# Side-chain swaps in a nanobody against a Flavobacterium AraC family regulator

The target was an AraC family transcriptional regulator from Flavobacterium, possibly a single domain of it.

Target sequence: MKLYLSYNFDKACRTILQEQLDKFNFKYTLEGPGIVHFADSMPMHDYKLLQEQLQHYGIEIVDNQKAIMVQKIKGAILAMLAEKDMPQIKISTYLAMQLNENYRTLSNVFNEVCHISIESFIIIQKIEKVKQLLVNESLSLTEISFLMNYSSVAHLSNQFKKITGFNPTVFQKVLQNKRALTNNIN

Starting nanobody, numbered sequentially along the chain: QVQLQESGGGLVQAGGSLRLSCAASGSISSDDEMGWYRQAPGKQRELVAAIGRIGRPGYANSVKGRFTISRDNAANTVYLQMNSLKPEDTAVYYCNVGDFYDLDDESNYWGQGTQVTVSS

A model of the two together, with the target as the first chain:
């Protein structure tokens, strides 16, 4: 008899990680996929033991320097996009300025660690912000295009459709219909 | 083809001011970003300030409040007003221009640089 299985790799890996960490008296938080923050410094013998335990499950502790840089890159991108008065400069210029590192180096480290381009990550995060602004309904597409440093409404619409499958107007109508149905259920 | 001509560098005492300018000529993108970089001896070139054709400029933390970037779009000229200069501001300052919507800086154009020296 054969069984065909489907995996939720993120949930499985997180569960294994939590089980191994809980064998120790660590104060820790999981700050996202593959990121553990420890409240206190760890004794070397506990570090080596944890490393050995994780390796049994195919979990390796990655280069802290590269992982730290990737976290800084992601944080800087999200912070810029969260600003109300976002500077009207290229995101690559912003990253180079904030991280005091040339963009090419940031892009290479990000691609090595994340296995996607930093440009693709930026686009995904911009579109998520556009979705939030569309839900708010306080801004026009023209205003959103300016705030998000798109060259035009057409440029925003094309990129939005590539990522979401909808143009922004259709997406907004779908959200309005879902809200009306939810309110009527209540 | 874009050419950049920097001017306004020189020797100044700490606490003093300088104004750098950079004129761009040639086939400049209709939506461009201009900026100032600097490189001290033995250090990596670092971004100082940048400005698009419209909107709010960006500054490195080390120069916020002391330096002001501005531009004249009709003249394709960018300026850097440097106030309250410190010896650590001593560097060669480079002007840069590139397409605002192109994240890749390798196609950007660079000036030859202008020396700024701040004596104590």
């Amino acid at each position: 008899m054969k069984l065909y299985l489907s995996y939720n790799f993120d949930k499985a890996c997180r569960t294994i990680l939590q089980e191994q960490l809980d064998k120790f008296n660590f104060k820790y938080t999981l700050e996202g996929p593959g990121i553990v923050h420890f409240a206190d410094s760890m004794p070397m013998h506990d570090y080596k033991l944890l490393q050995e335990q994780l390796q049994h499950y195919g979990i390796e502790i990655v280069d802290n320097q590269k992982a730290i840089m990737v976290q800084k890159i992601k944080g800087a991108i999200l912070a810029m996009l969260a600003e109300k008065d976002m500077p009207q400069i290229k995101i690559s210029t912003y990253l180079a300025m904030q991280l005091n590192e040339n963009y090419r180096t940031l892009s290479n480290v990000f691609n090595e660690v994340c296995h996607i381009s930093i440009e693709s990550f930026i686009i995904i995060q911009k579109i998520e912000k556009v979705k939030q602004l569309l839900v708010n309904e306080s801004l026009s597409l023209t205003e959103i295009s300016f705030l998000m440093n798109y060259s035009s409404v057409a440029h925003l619409s094309n990129q939005f459709k590539k990522i979401t499958g909808f143009n922004p107007t259709v997406f907004q109508k779908v959200l309005q219909n879902k809200r009306a149905l939810t309110n009527n259920i209540n | 083809q874009v050419q950049l001509q920097e001017s306004g560098g020189g020797l100044v005492q700490a606490g003093g001011s300088l104004r750098l300018s950079c004129a761009a000529s040639g086939s400049i993108s209709s939506d461009d970003e201009m900026g100032w970089y600097r490189q001290a001896p033995g250090k990596q070139r670092e971004l100082v300030a940048a400005i698009g054709r419209i909107g709010r400029p960006g500054y490195a933390n080390s120069v916020k409040g002391r330096f002001t970037i501005s531009r004249d779009n009709a003249a394709n000229t960018v300026y850097l007003q440097m106030n309250s200069l410190k010896p650590e501001d001593t560097a060669v300052y480079y002007c840069n221009v590139g397409d605002f919507y192109d994240l890749d800086d390798e196609s950007n154009y660079w000036g030859q640089g202008t020396q700024v020296t701040v004596s104590s």

All structures and binding outcomes here were computational predictions, and none was measured.

## CDR1, CDR2 and the target's D85–K90 loop

The first candidate, G52P in CDR2, was predicted to improve binding over the starting design. Glycine had only grazed target Q88, whereas proline packed against it, although binder Y101 lost contact with target S151. The ring may also have stiffened the loop. This candidate became the template, the design on which further swaps were made.

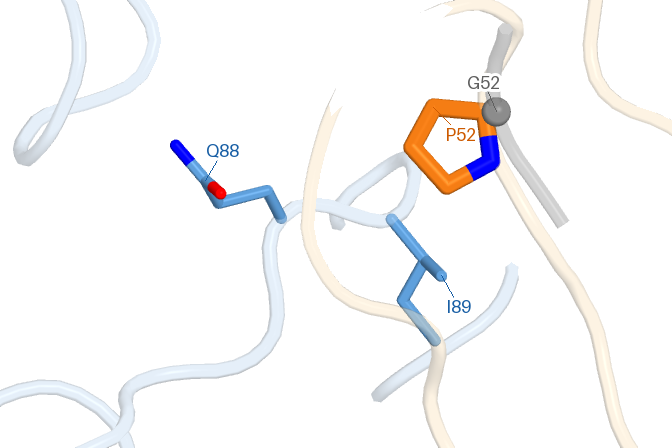
G52P beside target Q88 and I89, with the old side chain gray, the new one orange and target residues blue. Dashes in these pictures mark polar contacts in a single prediction; some don't hold up in repeat predictions, and the text doesn't count them.

With E33G+R56K, predicted binding was much weaker, and the template stayed. E33 in CDR1 had hydrogen-bonded to target T93 and the K90 backbone, while R56 in CDR2 had lain against target D85 and Q88 and bonded to the M86 backbone. The candidate found no reliable pose. Glycine has no side chain and lysine offers fewer hydrogen bonds than arginine, so either swap could have been responsible.

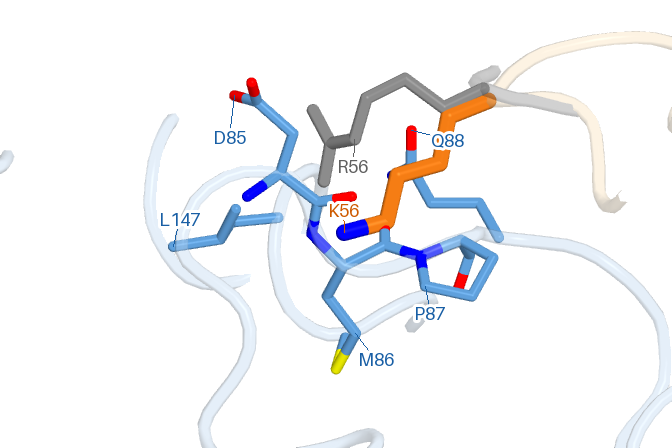
R56K laid onto the template's pose, near target D85, M86, P87 and Q88.

P57I+L103G also ranked far lower and was dropped. P57 had merely brushed target P87 and I89, but L103 in CDR3 had packed against target K90, S92, Y103 and E119. Losing that bulk may explain why no convincing complex formed, though the CDR2 swap could have contributed.

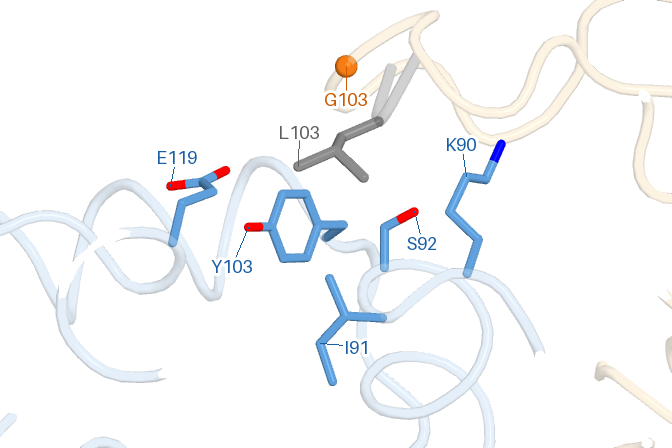
L103G laid onto the template's pose, near target K90, S92, Y103 and E119.

## CDR3 and target residues K90 to R104

Predicted binding was improved by E106D+N108D, both in CDR3. The shorter D106 kept the salt bridge to target R104, and D108 turned a glancing contact with target K90 into another, plausibly by supplying the opposite charge. Elsewhere, binder F100 and Y101 gained packing on target N149, while R56 lost its contacts with target D85 and M86. Both swaps entered the template.

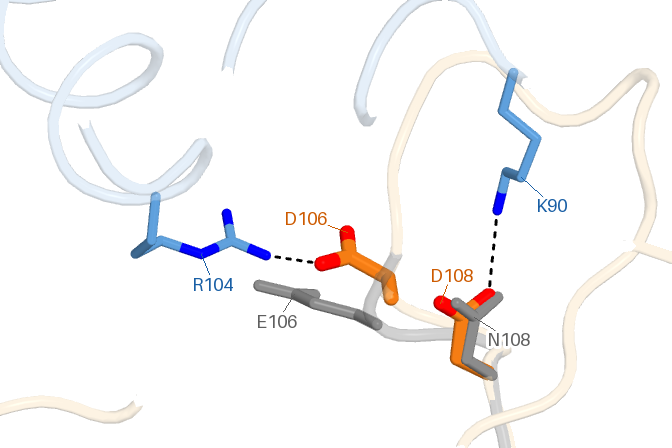
E106D+N108D with target K90 and R104, the old binder laid onto the new pose.

Y59K+Y101D+L103R+D106P ranked higher and became the next template. The pose shifted, and binder residue 101 left target N149–S151 to pack on S92 and pair backbones with target Y103. Where L103 had packed on target E119, I122 and I123, R103 hydrogen-bonded to target N100 and N102, a polar loop suited to arginine. In CDR2, K59 replaced a faint contact with target M97 by a backbone hydrogen bond to Q98. P106 gave up the salt bridge to target R104. No single swap could be credited with the gain.

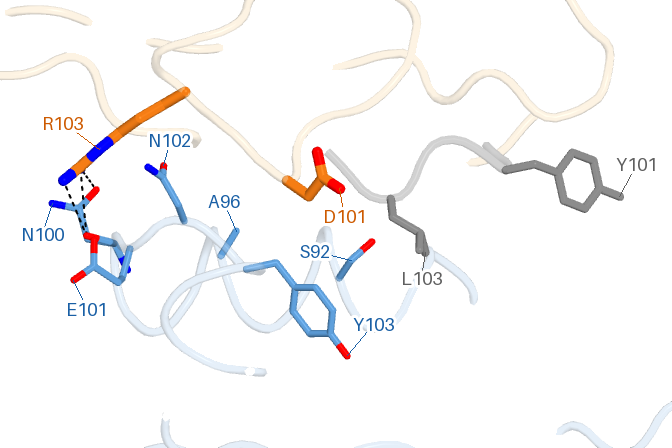
L103R and Y101D near target S92 and N100–Y103, the old binder laid onto the new pose.

P57G+D101S left predicted binding unchanged and was not kept. Residue 57 stayed at the fringe of target P87 and I89. Serine preserved the packing on target S92 and the backbone pairing with Y103, suggesting that the charge of D101 was dispensable. Binder D99 lost its salt bridge to target K90 without a net penalty.

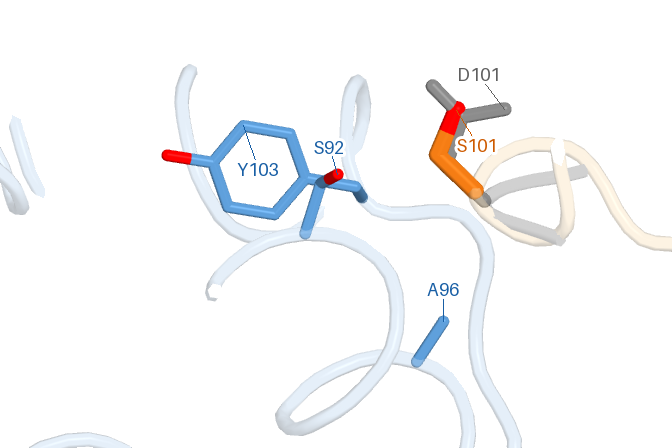
D101S beside target S92, A96 and Y103.

## CDR2 and CDR3 around the target's S92–Q98 helix

G58V+D104H was predicted to impair binding severely and was discarded. G58 in CDR2 had lightly touched target P87, I89 and M97, and D104 had only skimmed target N102. Such sparse contacts did not explain the loss of a dependable pose, although a branched valine may not have fitted where glycine had.

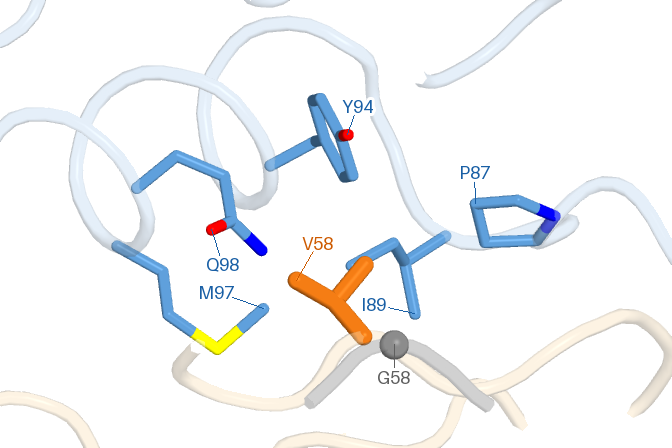
G58V laid onto the template's pose, near target P87, I89, Y94 and M97.

Predicted binding was again greatly reduced with G58N+D102S+R103D+D104K, which was not carried forward. Besides adding bulk at 58, it replaced the arginine that had bonded to target N100 with a short acid, and altered the two flanking aspartates that had grazed target N102. No credible pose emerged, and the causes could not be separated.

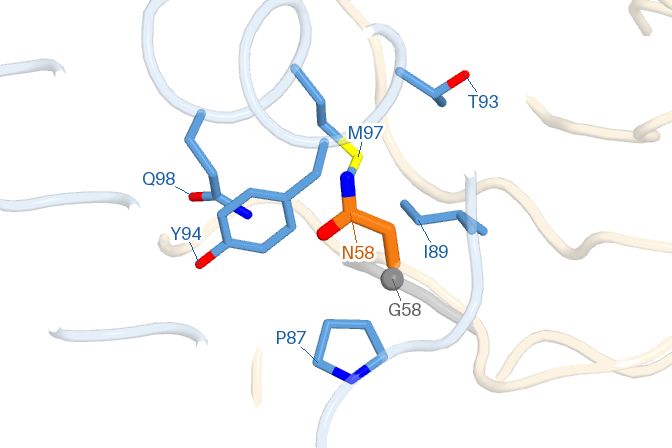
G58N laid onto the template's pose, near target P87, I89, T93 and M97.

F100M+D102Q ranked level with the template, which was retained. Methionine packed on target T93 as phenylalanine had, so an aromatic ring seemed unnecessary there. Q102 stayed as marginal to target N102 as the aspartate had been.

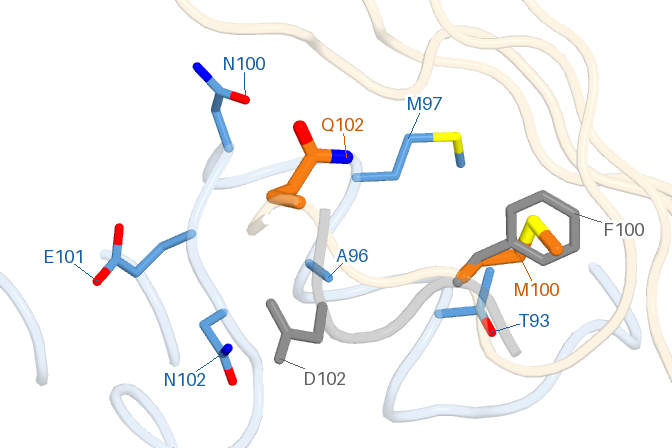
F100M+D102Q beside target T93, A96, M97 and N100–N102.

Reverting D108N made no real difference to predicted binding, and D108 remained. Neither residue held a lasting target contact: the earlier salt bridge to target K90 was absent from the shifted pose, which probably made the charge unimportant.

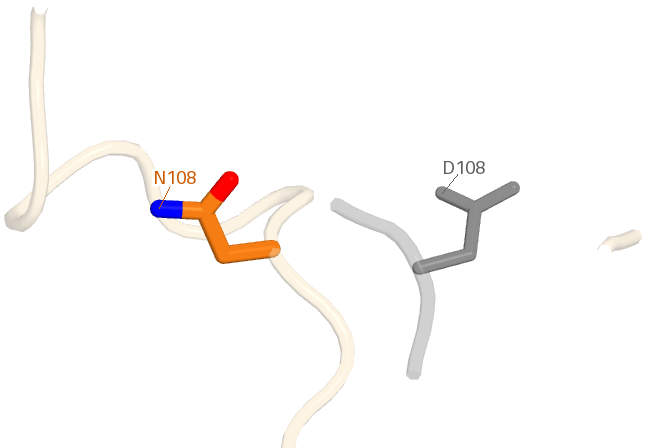
D108N, the old binder laid onto the new pose, with no target residue close enough to draw.

## The target loops at Q88 and N100

For G55L+R103N, predicted binding was far weaker, so neither swap was adopted. G55 had barely reached target Q88, whereas R103 had both packed on and bonded to target N100. Asparagine may have been too short to do the same, or leucine may have distorted CDR2. No trustworthy pose was available to distinguish these explanations.

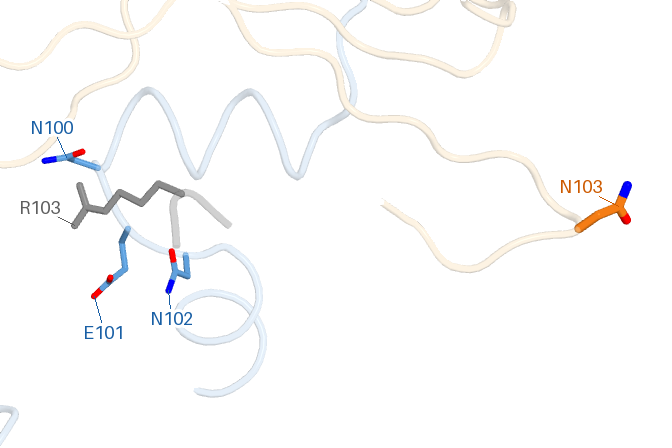
R103N laid onto the template's pose, near target N100, E101 and N102.

R56S+P57T+D101Y+R103T ranked far below the template and was set aside, with no well-defined pose. Small hydroxyl side chains replaced both R56, which had bonded to target M86, Q88 and N149, and R103 at target N100. The lost reach was a plausible cause, but the threonine beside target P87 and the bulky tyrosine beside target S92 could also have mattered.

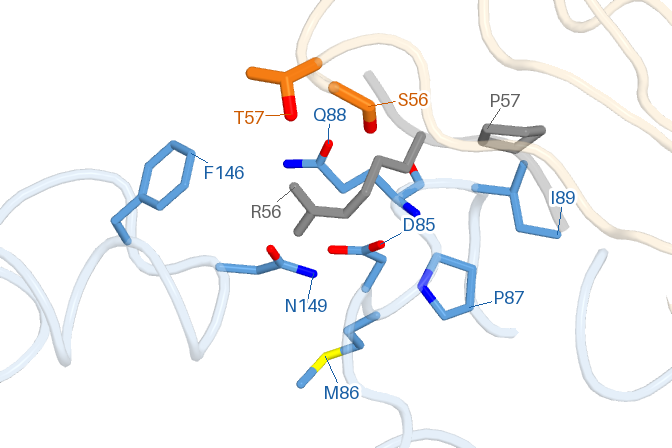
R56S and P57T laid onto the template's pose, near target D85–I89, F146 and N149.

## Binder residues around target I89, K90 and T93

With I51V in CDR2, predicted binding was unchanged, and the template kept I51. Both side chains only brushed target I89, so the missing carbon apparently mattered little.

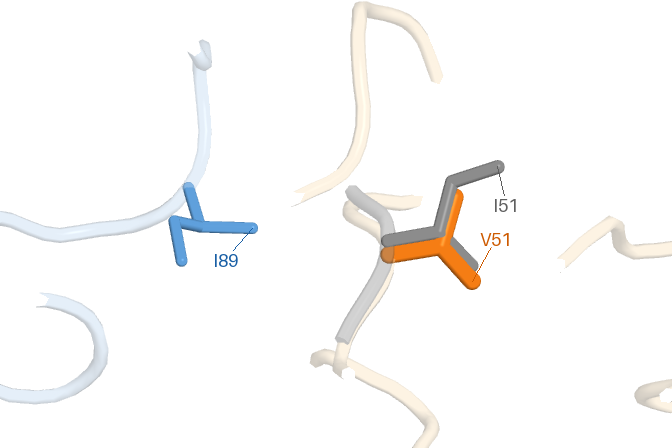
I51V beside target I89.

G58S alone was predicted to impair binding sharply and was rejected. Even serine, in place of the glycine beside target P87, I89 and M97, left no reliable pose. The site probably lacked room for a side chain or needed a backbone shape favored by glycine. Either reading also fitted the valine and asparagine candidates.

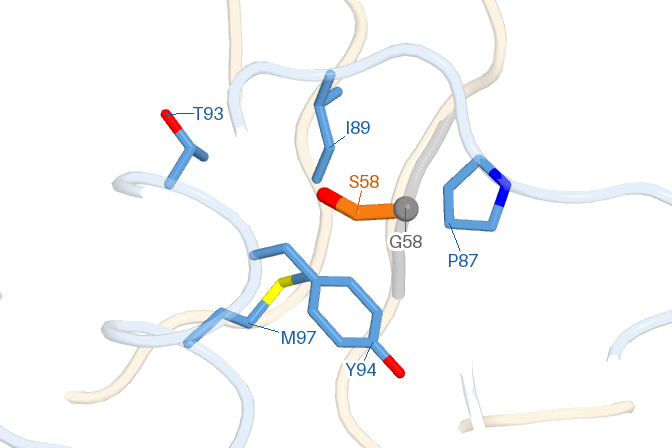
G58S laid onto the template's pose, near target P87, I89, T93 and M97.

E33K ranked much lower too, and E33 stayed. The glutamate had packed on target I89, K90 and T93 and hydrogen-bonded to T93 and the K90 backbone. Lysine cannot accept hydrogen bonds through its side chain and would have brought positive charge near target K90, which may explain why no convincing complex formed. A need for the carboxylate would also fit the earlier candidate containing E33G.

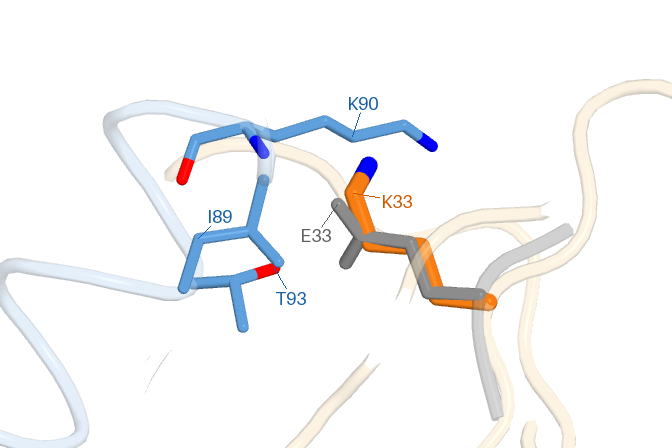
E33K laid onto the template's pose, near target I89, K90 and T93.

D31E+F100M had a neutral effect on predicted binding and was not taken up. In CDR1, E31 lost the backbone hydrogen bond to target K90, and M100 only grazed target T93 and A96. New contacts, from binder A50 to target I89 and from D101 to target S92 and Y103, may have compensated.

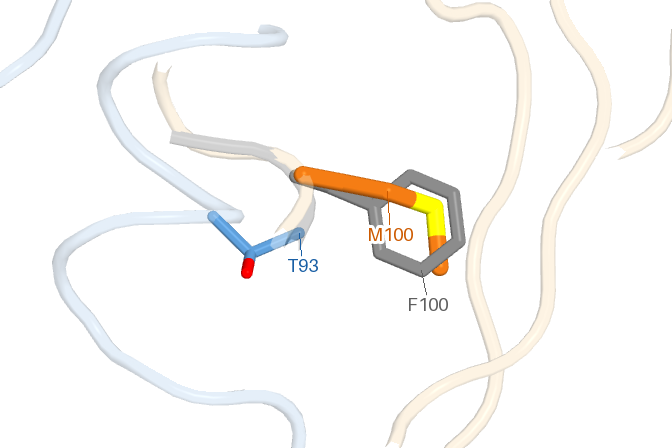
F100M beside target T93.

Predicted binding fell steeply with I51W+P52I+G58Y+D101V, leaving the template in place. Large aromatics replaced two residues that had lightly touched target I89, while P52 on target I89 and D101 on target S92 gave way to branched side chains. Crowding may have prevented a stable pose, and losing G58 might have sufficed by itself.

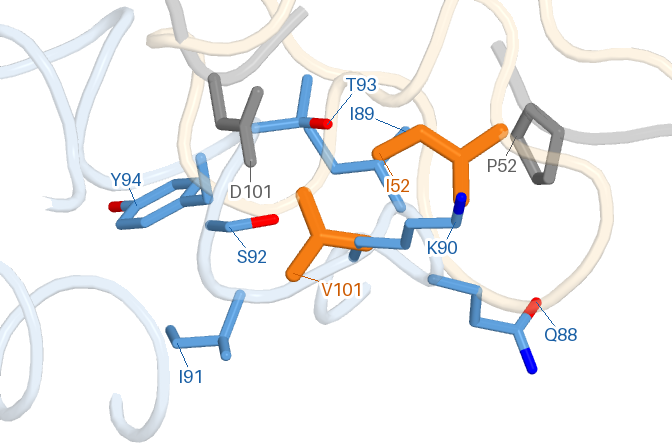
D101V and P52I laid onto the template's pose, near target Q88–Y94.

D31G+G58S+D99L+D104G ranked far lower and was discarded, again without a dependable pose. D31 had made a backbone hydrogen bond to target K90, D99 had salt-bridged that lysine, and D104 had skimmed target N102. Since G58S had been so damaging alone, the result said little about the three aspartates.

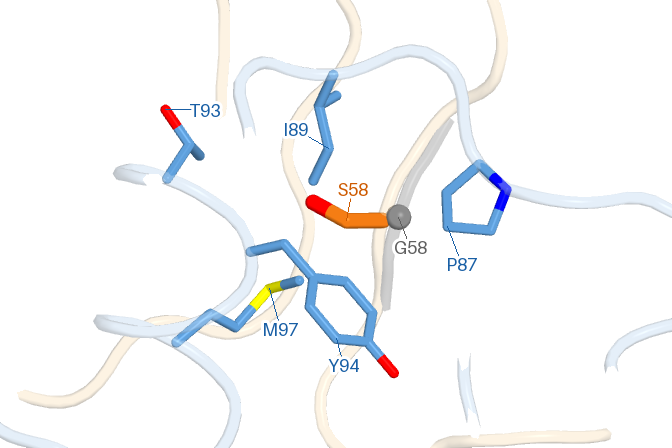
G58S, from this combination, laid onto the template's pose near target P87, I89, T93 and M97.

## The assembled interface

The best design was the template formed by Y59K+Y101D+L103R+D106P. Relative to the start it carried G52P+Y59K+Y101D+L103R+E106P+N108D. Its predicted binding was far stronger, and its interface was modelled with confidence.

Final nanobody: QVQLQESGGGLVQAGGSLRLSCAASGSISSDDEMGWYRQAPGKQRELVAAIPRIGRPGKANSVKGRFTISRDNAANTVYLQMNSLKPEDTAVYYCNVGDFDDRDDPSDYWGQGTQVTVSS

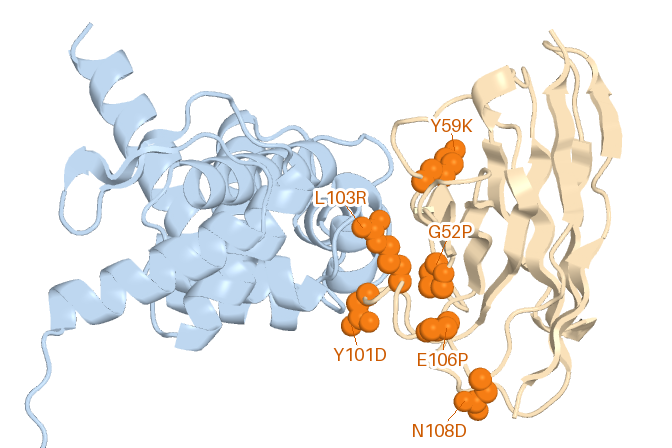
The final complex, with the target pale blue, the binder pale orange and side chains differing from the start as orange spheres.

## What the target wanted from a binder

The predictions favored a largely polar grip on the target's D85–K90 loop, the adjoining helix and N100–Y103. The clearest requirements, each supported by a single swap, were glutamate at binder position 33, bonding to target K90 and T93, and glycine at 58, despite its faint contacts. Proline was preferred to glycine at 52, where it finally packed on target I89.

Long, hydrogen-bonding arginines appeared to suit position 56, along target D85–Q88 and N149, and position 103, at target N100, although neither was changed alone. Binder D99 paired with target K90. Framework residues added support: L47 packed on target M97, N61 bonded to Q98 and K64 formed a salt bridge with E83.

Other positions were more forgiving. The binder tolerated valine at 51, glycine at 57, glutamate at 31, methionine at 100, glutamine at 102 and asparagine at 108, and either aspartate or serine supported the backbone pairing at 101. The predictions argued against adding a side chain at 58, reversing the charge at 33 and, less certainly, shortening either arginine.